Antibody recognition of a DUF4177 domain-containing protein from Metallibacterium

Target: MRAGHFFHIENANMTADDIRFEYQVIQLKPAFIGGVTDDALQAALNAAGREGWELVQILYAQNPDLGMRLVCKRAR

Starting Fv, numbered sequentially along each chain: VH: QVQLLQSGAELVRPGASVTLSCKASGYTFTNYAYHWVKQTPVRGLDWIGAFIPIKNKIASNQKVKGRAILTADKSSSTAYMELRSLTSEDSAVYYCTRTSLDGKDSVWGTGTTVTVSS VL: DVLMTQTPLSLPVSLGGQASISCRSSQSPEDEYISIVREWYLQKPGQSPKLLIYKESNRASGVPDRFSGSGSGTDFTLKISRVETEDLGVYYCFQIGDEQHTFGGGTKLEIK

Modelled complex:
């Protein structure tokens, strides 16, 4: 009984085969002056989050005025 | 001591072109955005286009699509706007303005009057 | 094309009173993740325009704290408390996008 319950708990844990990710890159272009705004970033994050995407990292050029890329993942 | 010196008044005929100049002094020319702005009594301020020399980045109003050519000469610290195929609707005061790339500072020239008449 | 609606066209106020000027844009950052920066300018009679507010709500250097900007989405507003005679002129909103930038039609501030 306890061994069966213990095996049941082990099967409930996600395995490497159960945890697979797909990735999306979202490009945010800056305003002509003033860079990428917080409102645009917030909108992109919320839109991605509504579809199950989690932010992994923000990538940008050394000059943020050249824009940002949001690297997102979600389980598939 | 930051100044934008604009070229003098222009009287031109319909169908011609005009080139307006905006000479910068007192700062490093290439590190700013340069906007061109039209003003008439009826419509007020109208943005025409902008150029950021250090980024080689240009944008222009779709209403002047293909008629406005924005350039700069780094050696003379001068921004230019050529406006082609002029009509009476182009009669206006034209400003150049310089904006810092962080948006905090904006300096305007005194304007150039362009009169298009037949 | 981005449409910008600025209201009112004319704004009479008493000295020491409050003024409120609004702009509405057809373009919102939520529509295409477009970064949009909003500014306010004052053109006093016989002068070139001068920057009052940059990036929505930041006062430009030398601008008194009785000027305040706010807004989100499609709408943004300039408020002026304790209006003074040197505040007379035409106010313009301006929206900076990635490729298109648009002035409002202007609001003439007048003393009653």
């Amino acid at each position: 009984m306890r061994a069966g319950h213990f095996f049941h708990i082990e099967n409930a844990n996600m395995t490497a085969d159960d945890i697979r990710f797909e990735y999306q890159v979202i490009q945010l272009k800056p305003a002509f002056i003033g860079g990428v705004t917080d409102d645009a970033l917030q909108a992109a994050l919320n839109a991605a989050g509504r579809e199950g995407w989690e932010l992994v990292q923000i990538l940008y050029a050394q000059n943020p005025d050249l824009g940002m890329r949001l690297v997102c993942k979600r389980a598939r | 001591q930051v100044q934008l010196l604009q070229s003098g008044a222009e009287l031109v005929r319909p169908g011609a072109s005009v080139t307006l100049s905006c000479k910068a002094s007192g700062y490093t020319f290439t590190n700013y955005a340069y906007h061109w702005v039209k003003q008439t009594p009826v419509r007020g301020l109208d943005w025409i286009g902008a150029f950021i020399p250090i980024k080689n980045k240009i944008a222009s109003n779709q209403k002047v699509k293909g008629r406005a050519i924005l350039t700069a000469d780094k050696s003379s610290s001068t921004a230019y706007m050529e406006l082609r195929s002029l009509t009476s609707e182009d009669s206006a005061v034209y400003y150049c303005t310089r904006t810092s790339l962080d948006g905090k500072d904006s300096v305007w020239g005194t304007g150039t009057t362009v009169t298009v008449s037949s | 094309d981005v449409l910008m609606t600025q209201t009112p066209l004319s704004l009479p106020v008493s000295l020491g009173g409050q003024a409120s000027i609004s702009c509405r844009s057809s373009q919102s950052p939520e529509d295409e993740y477009i970064s949009i920066v909003r500014e306010w300018y004052l053109q006093k009679p016989g002068q070139s325009p001068k920057l009052l507010i940059y990036k929505e709500s930041n006062r430009a250097s030398g601008v008194p704290d009785r000027f305040s900007g706010s807004g989100s989405g499609t709408d943004f507003t300039l408020k002026i408390s304790r209006v003074e005679t040197e505040d007379l002129g035409v106010y313009y909103c301006f929206q900076i996008g990635d490729e298109q930038h648009t002035f409002g039609g202007g609001t003439k501030l007048e003393i009653k």

All structures and outcomes here are computed predictions, and no binding has been measured.

1. The first mutant is VH F51N/VL S35D. VH F51 grazes target F32, while VL S35, in CDR-L1, hydrogen-bonds to the backbone of target K29 and T37 and packs against P30, A31 and V36. Predicted recognition is poorer, so the starting design remains the template. No reliable pose emerges; a carboxylate may sit badly beside backbone carbonyls, although VH N51 could also be responsible.

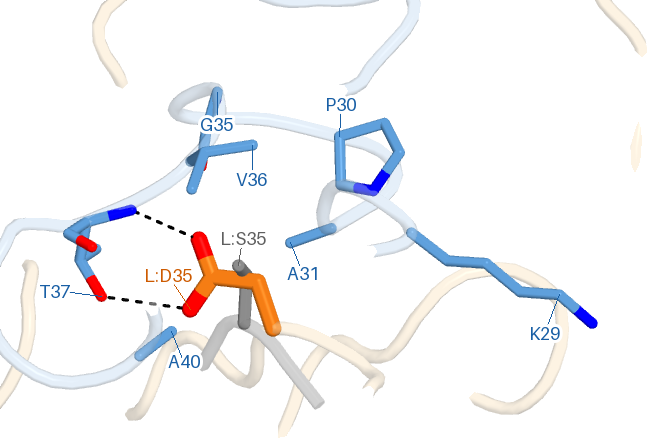
VL S35D near target K29, P30, A31 and T37, with the old side chain gray, the new one orange and the target blue. These views use one predicted model apiece and draw its polar contacts as dashes; the text goes by what most predictions agree on, which may be fewer bonds.

2. VL I34V/S35W changes the same serine and its neighbor, which brushes target A40. The pair is expected to weaken the complex greatly and is dropped. The mutant cannot be placed with confidence, but tryptophan is plausibly too large for the serine's niche.

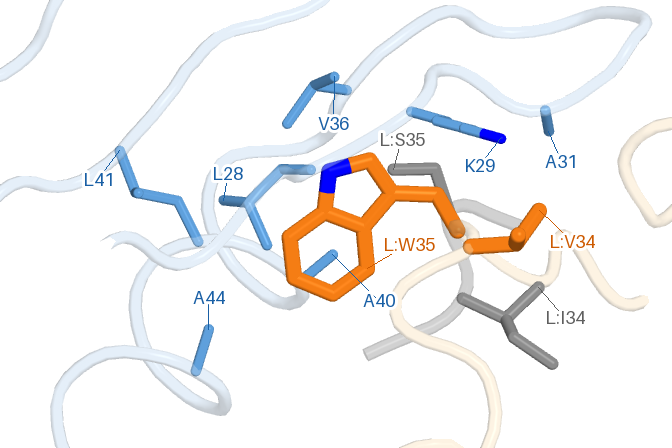
VL S35W and I34V near target L28, K29, V36 and A40.

3. VH T99N/G103I alters CDR-H3, where T99 packs against target I33 and G103 only skims it. Binding is likely on par with the template, which is retained. Both new residues pack on target I33, so the added contact either matters little or is offset by the more polar asparagine.

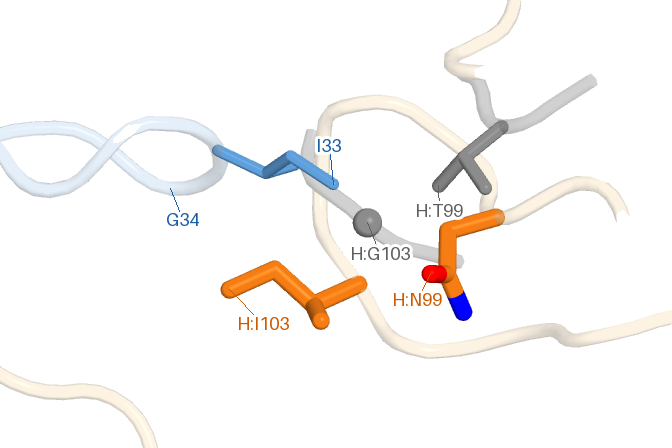
VH T99N and G103I beside target I33 and G34.

4. VL S35D/V37I pairs the aspartate with a mutation of V37, which lightly touches target A31, I33, G34 and T37. The prediction is reduced binding, and neither is kept. The pose is again uncertain. Two losses sharing VL S35D cast suspicion on it, though it is never tested alone.

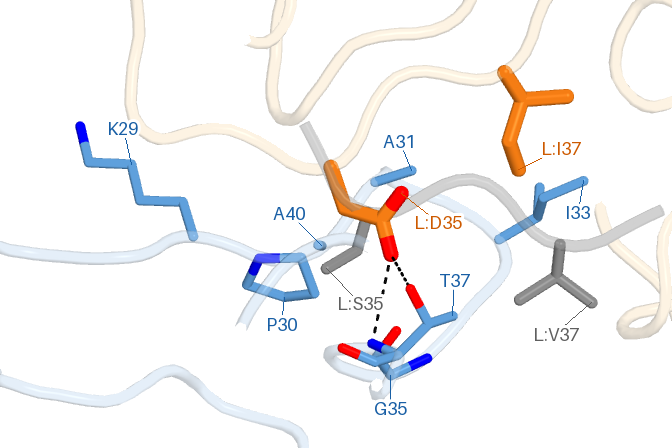
VL S35D and V37I near target K29, A31, I33 and T37.

5. In VH A59F/VL Y33L, the alanine being replaced packs on target F32, and the tyrosine covers target I26, L28 and the helical alanines A43, A44 and A47. Modelled binding gets worse, and the template stands. Without a dependable pose, one can only suggest that leucine covers the helix less well or that phenylalanine crowds target F32.

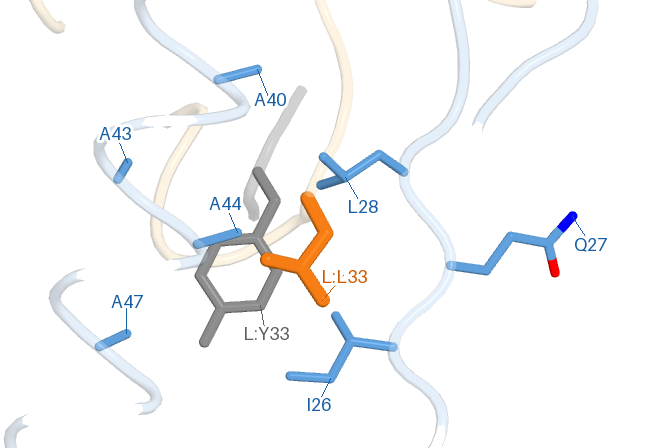
VL Y33L near target I26, L28, A43, A44 and A47.

6. VH K55R/VL H101M replaces a CDR-H2 lysine salt-bridged to target D65 and a CDR-L3 histidine packed on target F32. Predicted recognition is better, and this mutant becomes the template. The arginine packs on target P64, without the salt bridge in this model, and methionine keeps the F32 contact. A less polar neighbor may suit that ring, but either mutation could account for the gain.

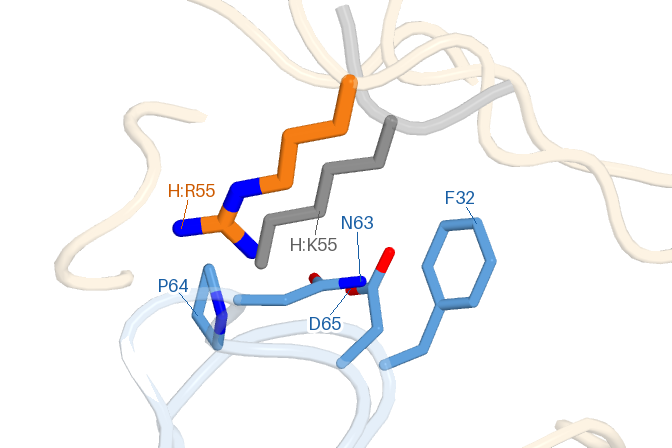
VH K55R near target F32, N63, P64 and D65.

7. VL V37Y/I96E changes the lightly engaged valine and a CDR-L3 isoleucine resting on target F32. It is expected to strengthen the complex, and both mutations are carried forward. VL Y37 packs on target A31, G34 and T37 and hydrogen-bonds to the G35 backbone. VL E96 packs along target A31 to I33 and bonds to the backbone of F32, I33 and G34. VH R55 and K57 also gain backbone bonds, while CDR-L1 loses contacts with target I26 and K29. The benefit probably comes from satisfying the loop's exposed backbone, whose amide groups suit a carboxylate.

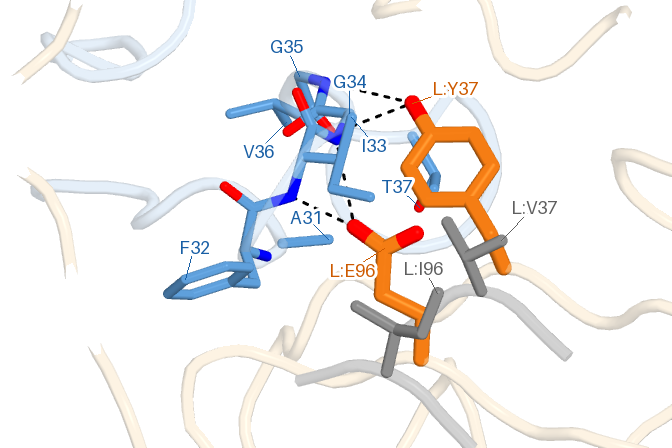
VL I96E and V37Y along target A31 to T37.

8. VH A59Y/VL Y33W enlarges the alanine on target F32 and the tyrosine, which now lies on target A43, A44 and A47. Binding is likely far looser than in the template, and the mutant is discarded. VH Y59 still touches F32 and the tryptophan additionally reaches target I26 and L28, while VH T99 leaves target I33. These contacts do not explain so large a loss.

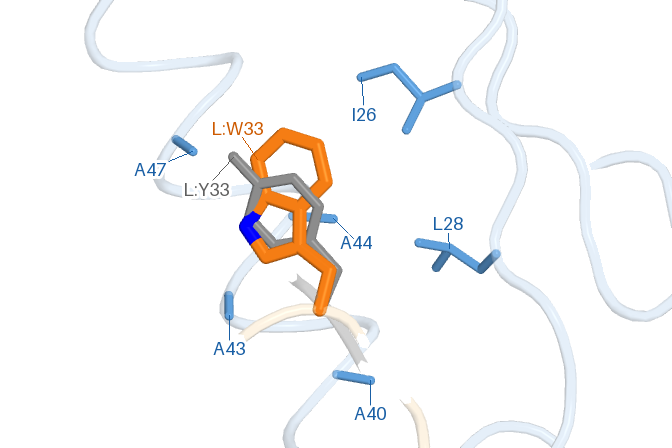
VL Y33W near target I26, L28, A43, A44 and A47.

9. VL Y33N/G97R/D98E alters that tyrosine, a glycine bonded backbone to backbone with target F32, and an aspartate grazing target P30 to F32. The prediction is sharply reduced binding, so the template is unchanged. VL N33 leaves the helix for target Q27 to K29, R97 makes no stable contact, and E98 only brushes F32. Losing both the helix cover and the glycine's bond is a likely cause.

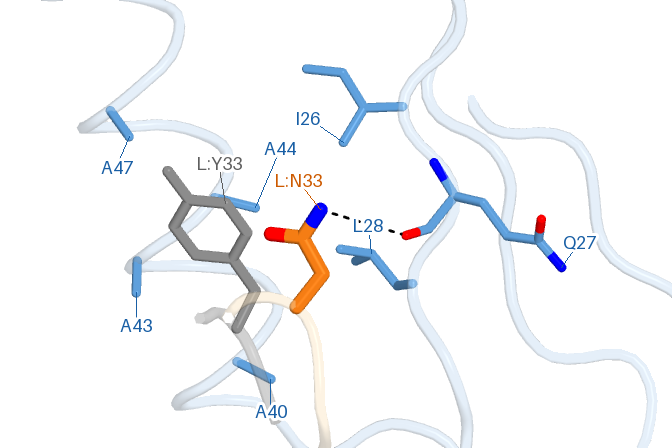
VL Y33N near target Q27, L28, A43, A44 and A47.

10. VH G103F/VL E56G/VL M101L changes two residues without steady target contact and the methionine on target F32. Modelled binding gets better, making this the template. VH F103 packs on target I33 and G34, VL L101 stays on F32, and VL G56, in CDR-L2, makes no lasting contact. VH K57 gains a bond to the target A31 backbone. An aromatic lid over the loop is a reasonable explanation, although no mutation is isolated.

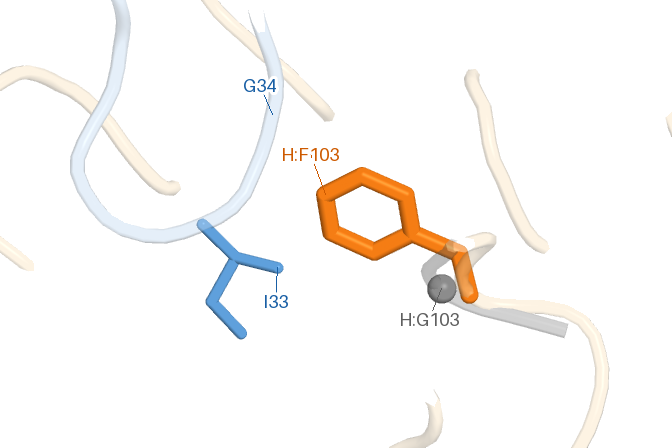
VH G103F beside target I33 and G34.

11. VH H35W/VL Y37L replaces a CDR-H1 histidine at the edge of target I33 and the tyrosine bonded to target G35. Predicted recognition is much poorer, and both are rejected. The tryptophan packs on I33, but VH T99 loses it. Leucine retains target A31, G34 and T37 but gives up G35. The missing hydroxyl and crowding around I33 may both contribute.

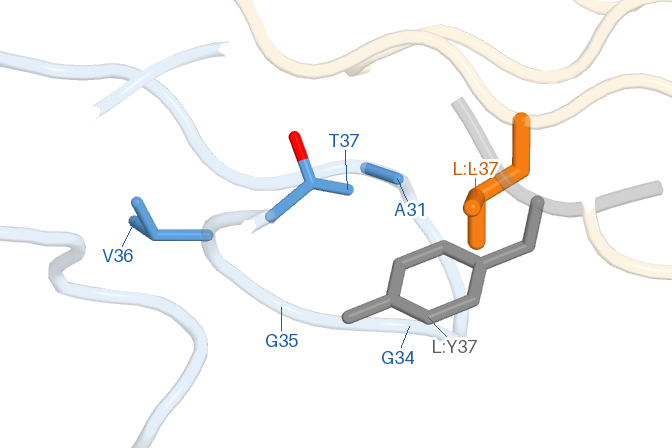
VL Y37L near target A31, G34, G35 and T37.

12. VH I58L/VH F103W/VL Y33K changes an isoleucine grazing target F32, the phenylalanine on target I33 and G34, and the tyrosine on the helix. It is expected to weaken the complex and is not kept. Both VH replacements preserve their predecessors' contacts, whereas lysine holds only target A44. A flexible, charged side chain is probably a poor cover for alanine methyl groups.

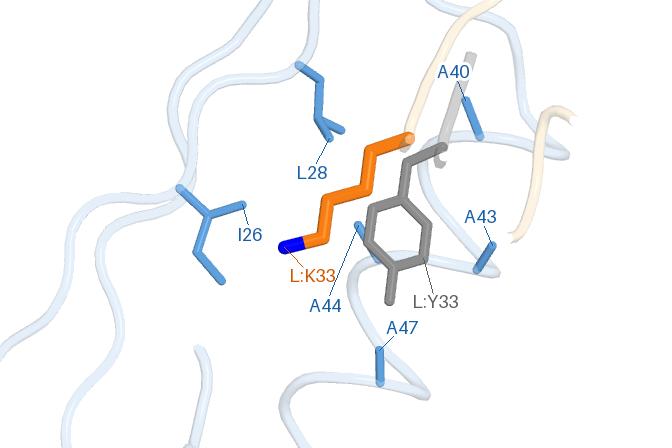
VL Y33K near target A40, A43, A44 and A47.

13. VH R55Y/VL G97Y replaces the glycine bonded to target F32 and the arginine, which in this template packs on target P64, salt-bridges D65 and bonds to the I33 backbone. Binding is likely looser, and the template holds. VH Y55 keeps only P64, and VL Y97 has no stable contact, although VL D98 gains a salt bridge to target K29. The lost polar contacts probably outweigh it.

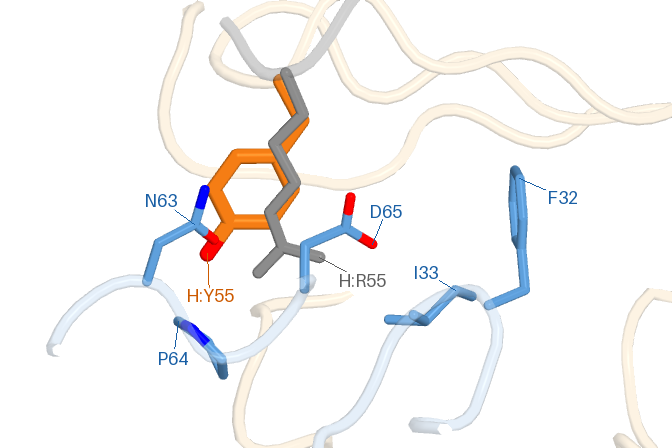
VH R55Y near target I33, P64 and D65.

14. VL E96L/L101F exchanges the glutamate that grips the target loop backbone and the leucine on target F32. The prediction is greatly reduced binding, and neither is adopted. VL F101 still packs on F32, but L96 touches only I33, and VH R55 and K57 each lose a backbone bond. Leucine cannot accept hydrogen bonds with its side chain, which probably leaves the loop's amides unsatisfied.

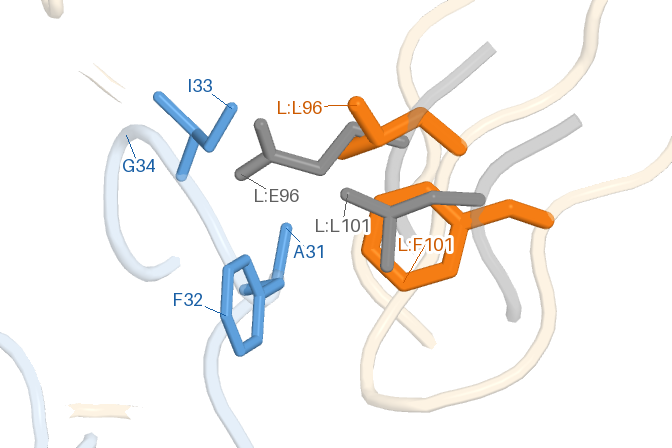
VL E96L and L101F near target A31, F32, I33 and G34.

15. VL Y37F/E96D removes the hydroxyl from the tyrosine on target G35 and shortens the glutamate bonded to target F32 through G34. Modelled binding gets worse, leaving the template in place. Aspartate preserves the glutamate's bonds, but phenylalanine loses G35, and VH A50 and I52 lose target F32. The hydroxyl may matter, or the shorter acid may draw the loop away from VH.

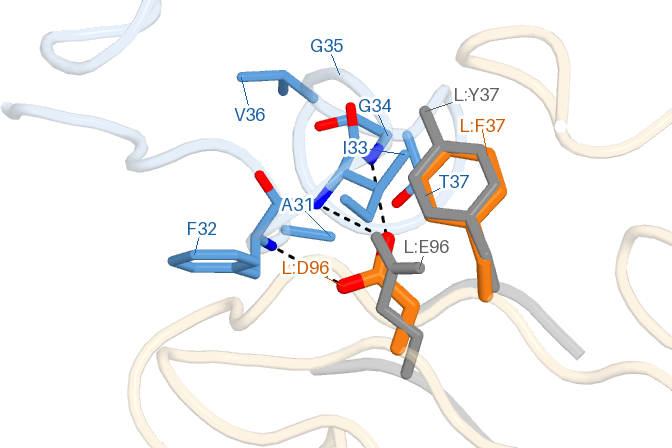
VL E96D and Y37F along target A31 to T37.

The best design is mutant 10, which carries VH K55R/G103F and VL V37Y/E56G/I96E/H101L. It is predicted to bind far better than the starting Fv, with moderate confidence in the interface.

Final design: VH: QVQLLQSGAELVRPGASVTLSCKASGYTFTNYAYHWVKQTPVRGLDWIGAFIPIRNKIASNQKVKGRAILTADKSSSTAYMELRSLTSEDSAVYYCTRTSLDFKDSVWGTGTTVTVSS VL: DVLMTQTPLSLPVSLGGQASISCRSSQSPEDEYISIYREWYLQKPGQSPKLLIYKGSNRASGVPDRFSGSGSGTDFTLKISRVETEDLGVYYCFQEGDEQLTFGGGTKLEIK

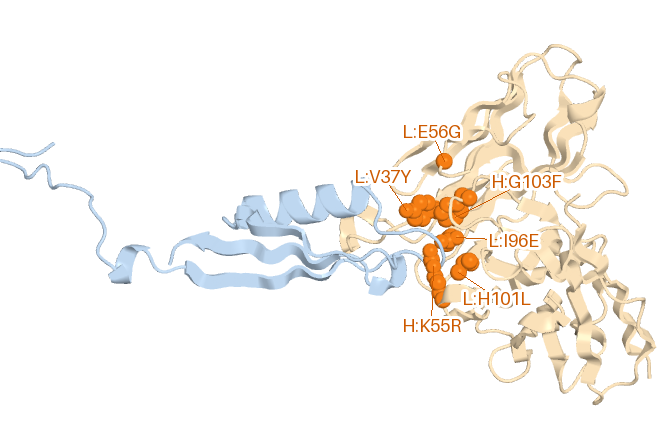
The final complex, with the target pale blue, the Fv pale orange and side chains that differ from the start as orange spheres.

The predictions favor a binder that encloses the target's K29 to T37 loop, covering its hydrophobic side chains and hydrogen-bonding to its backbone. Target F32 is surrounded by VH A50, I52, K57 and A59 and VL L101, and target I33 by VH A33, I52, T99, L101 and F103. The backbone is best served by glutamate at VL 96, tyrosine at VL 37, serine at VL 35 and glycine at VL 97. At the edges, the models prefer tyrosine at VL 33 over the target's alanine-rich helix, and basic residues at VH 55 and 57 beside target D65.

They disfavor charge or bulk at VL 35 and 97, aromatics at VH 59, loss of the hydroxyl at VL 37 or the carboxylate at VL 96, and every replacement tried for VL Y33. Because mutations always come in groups, each of these preferences is an inference.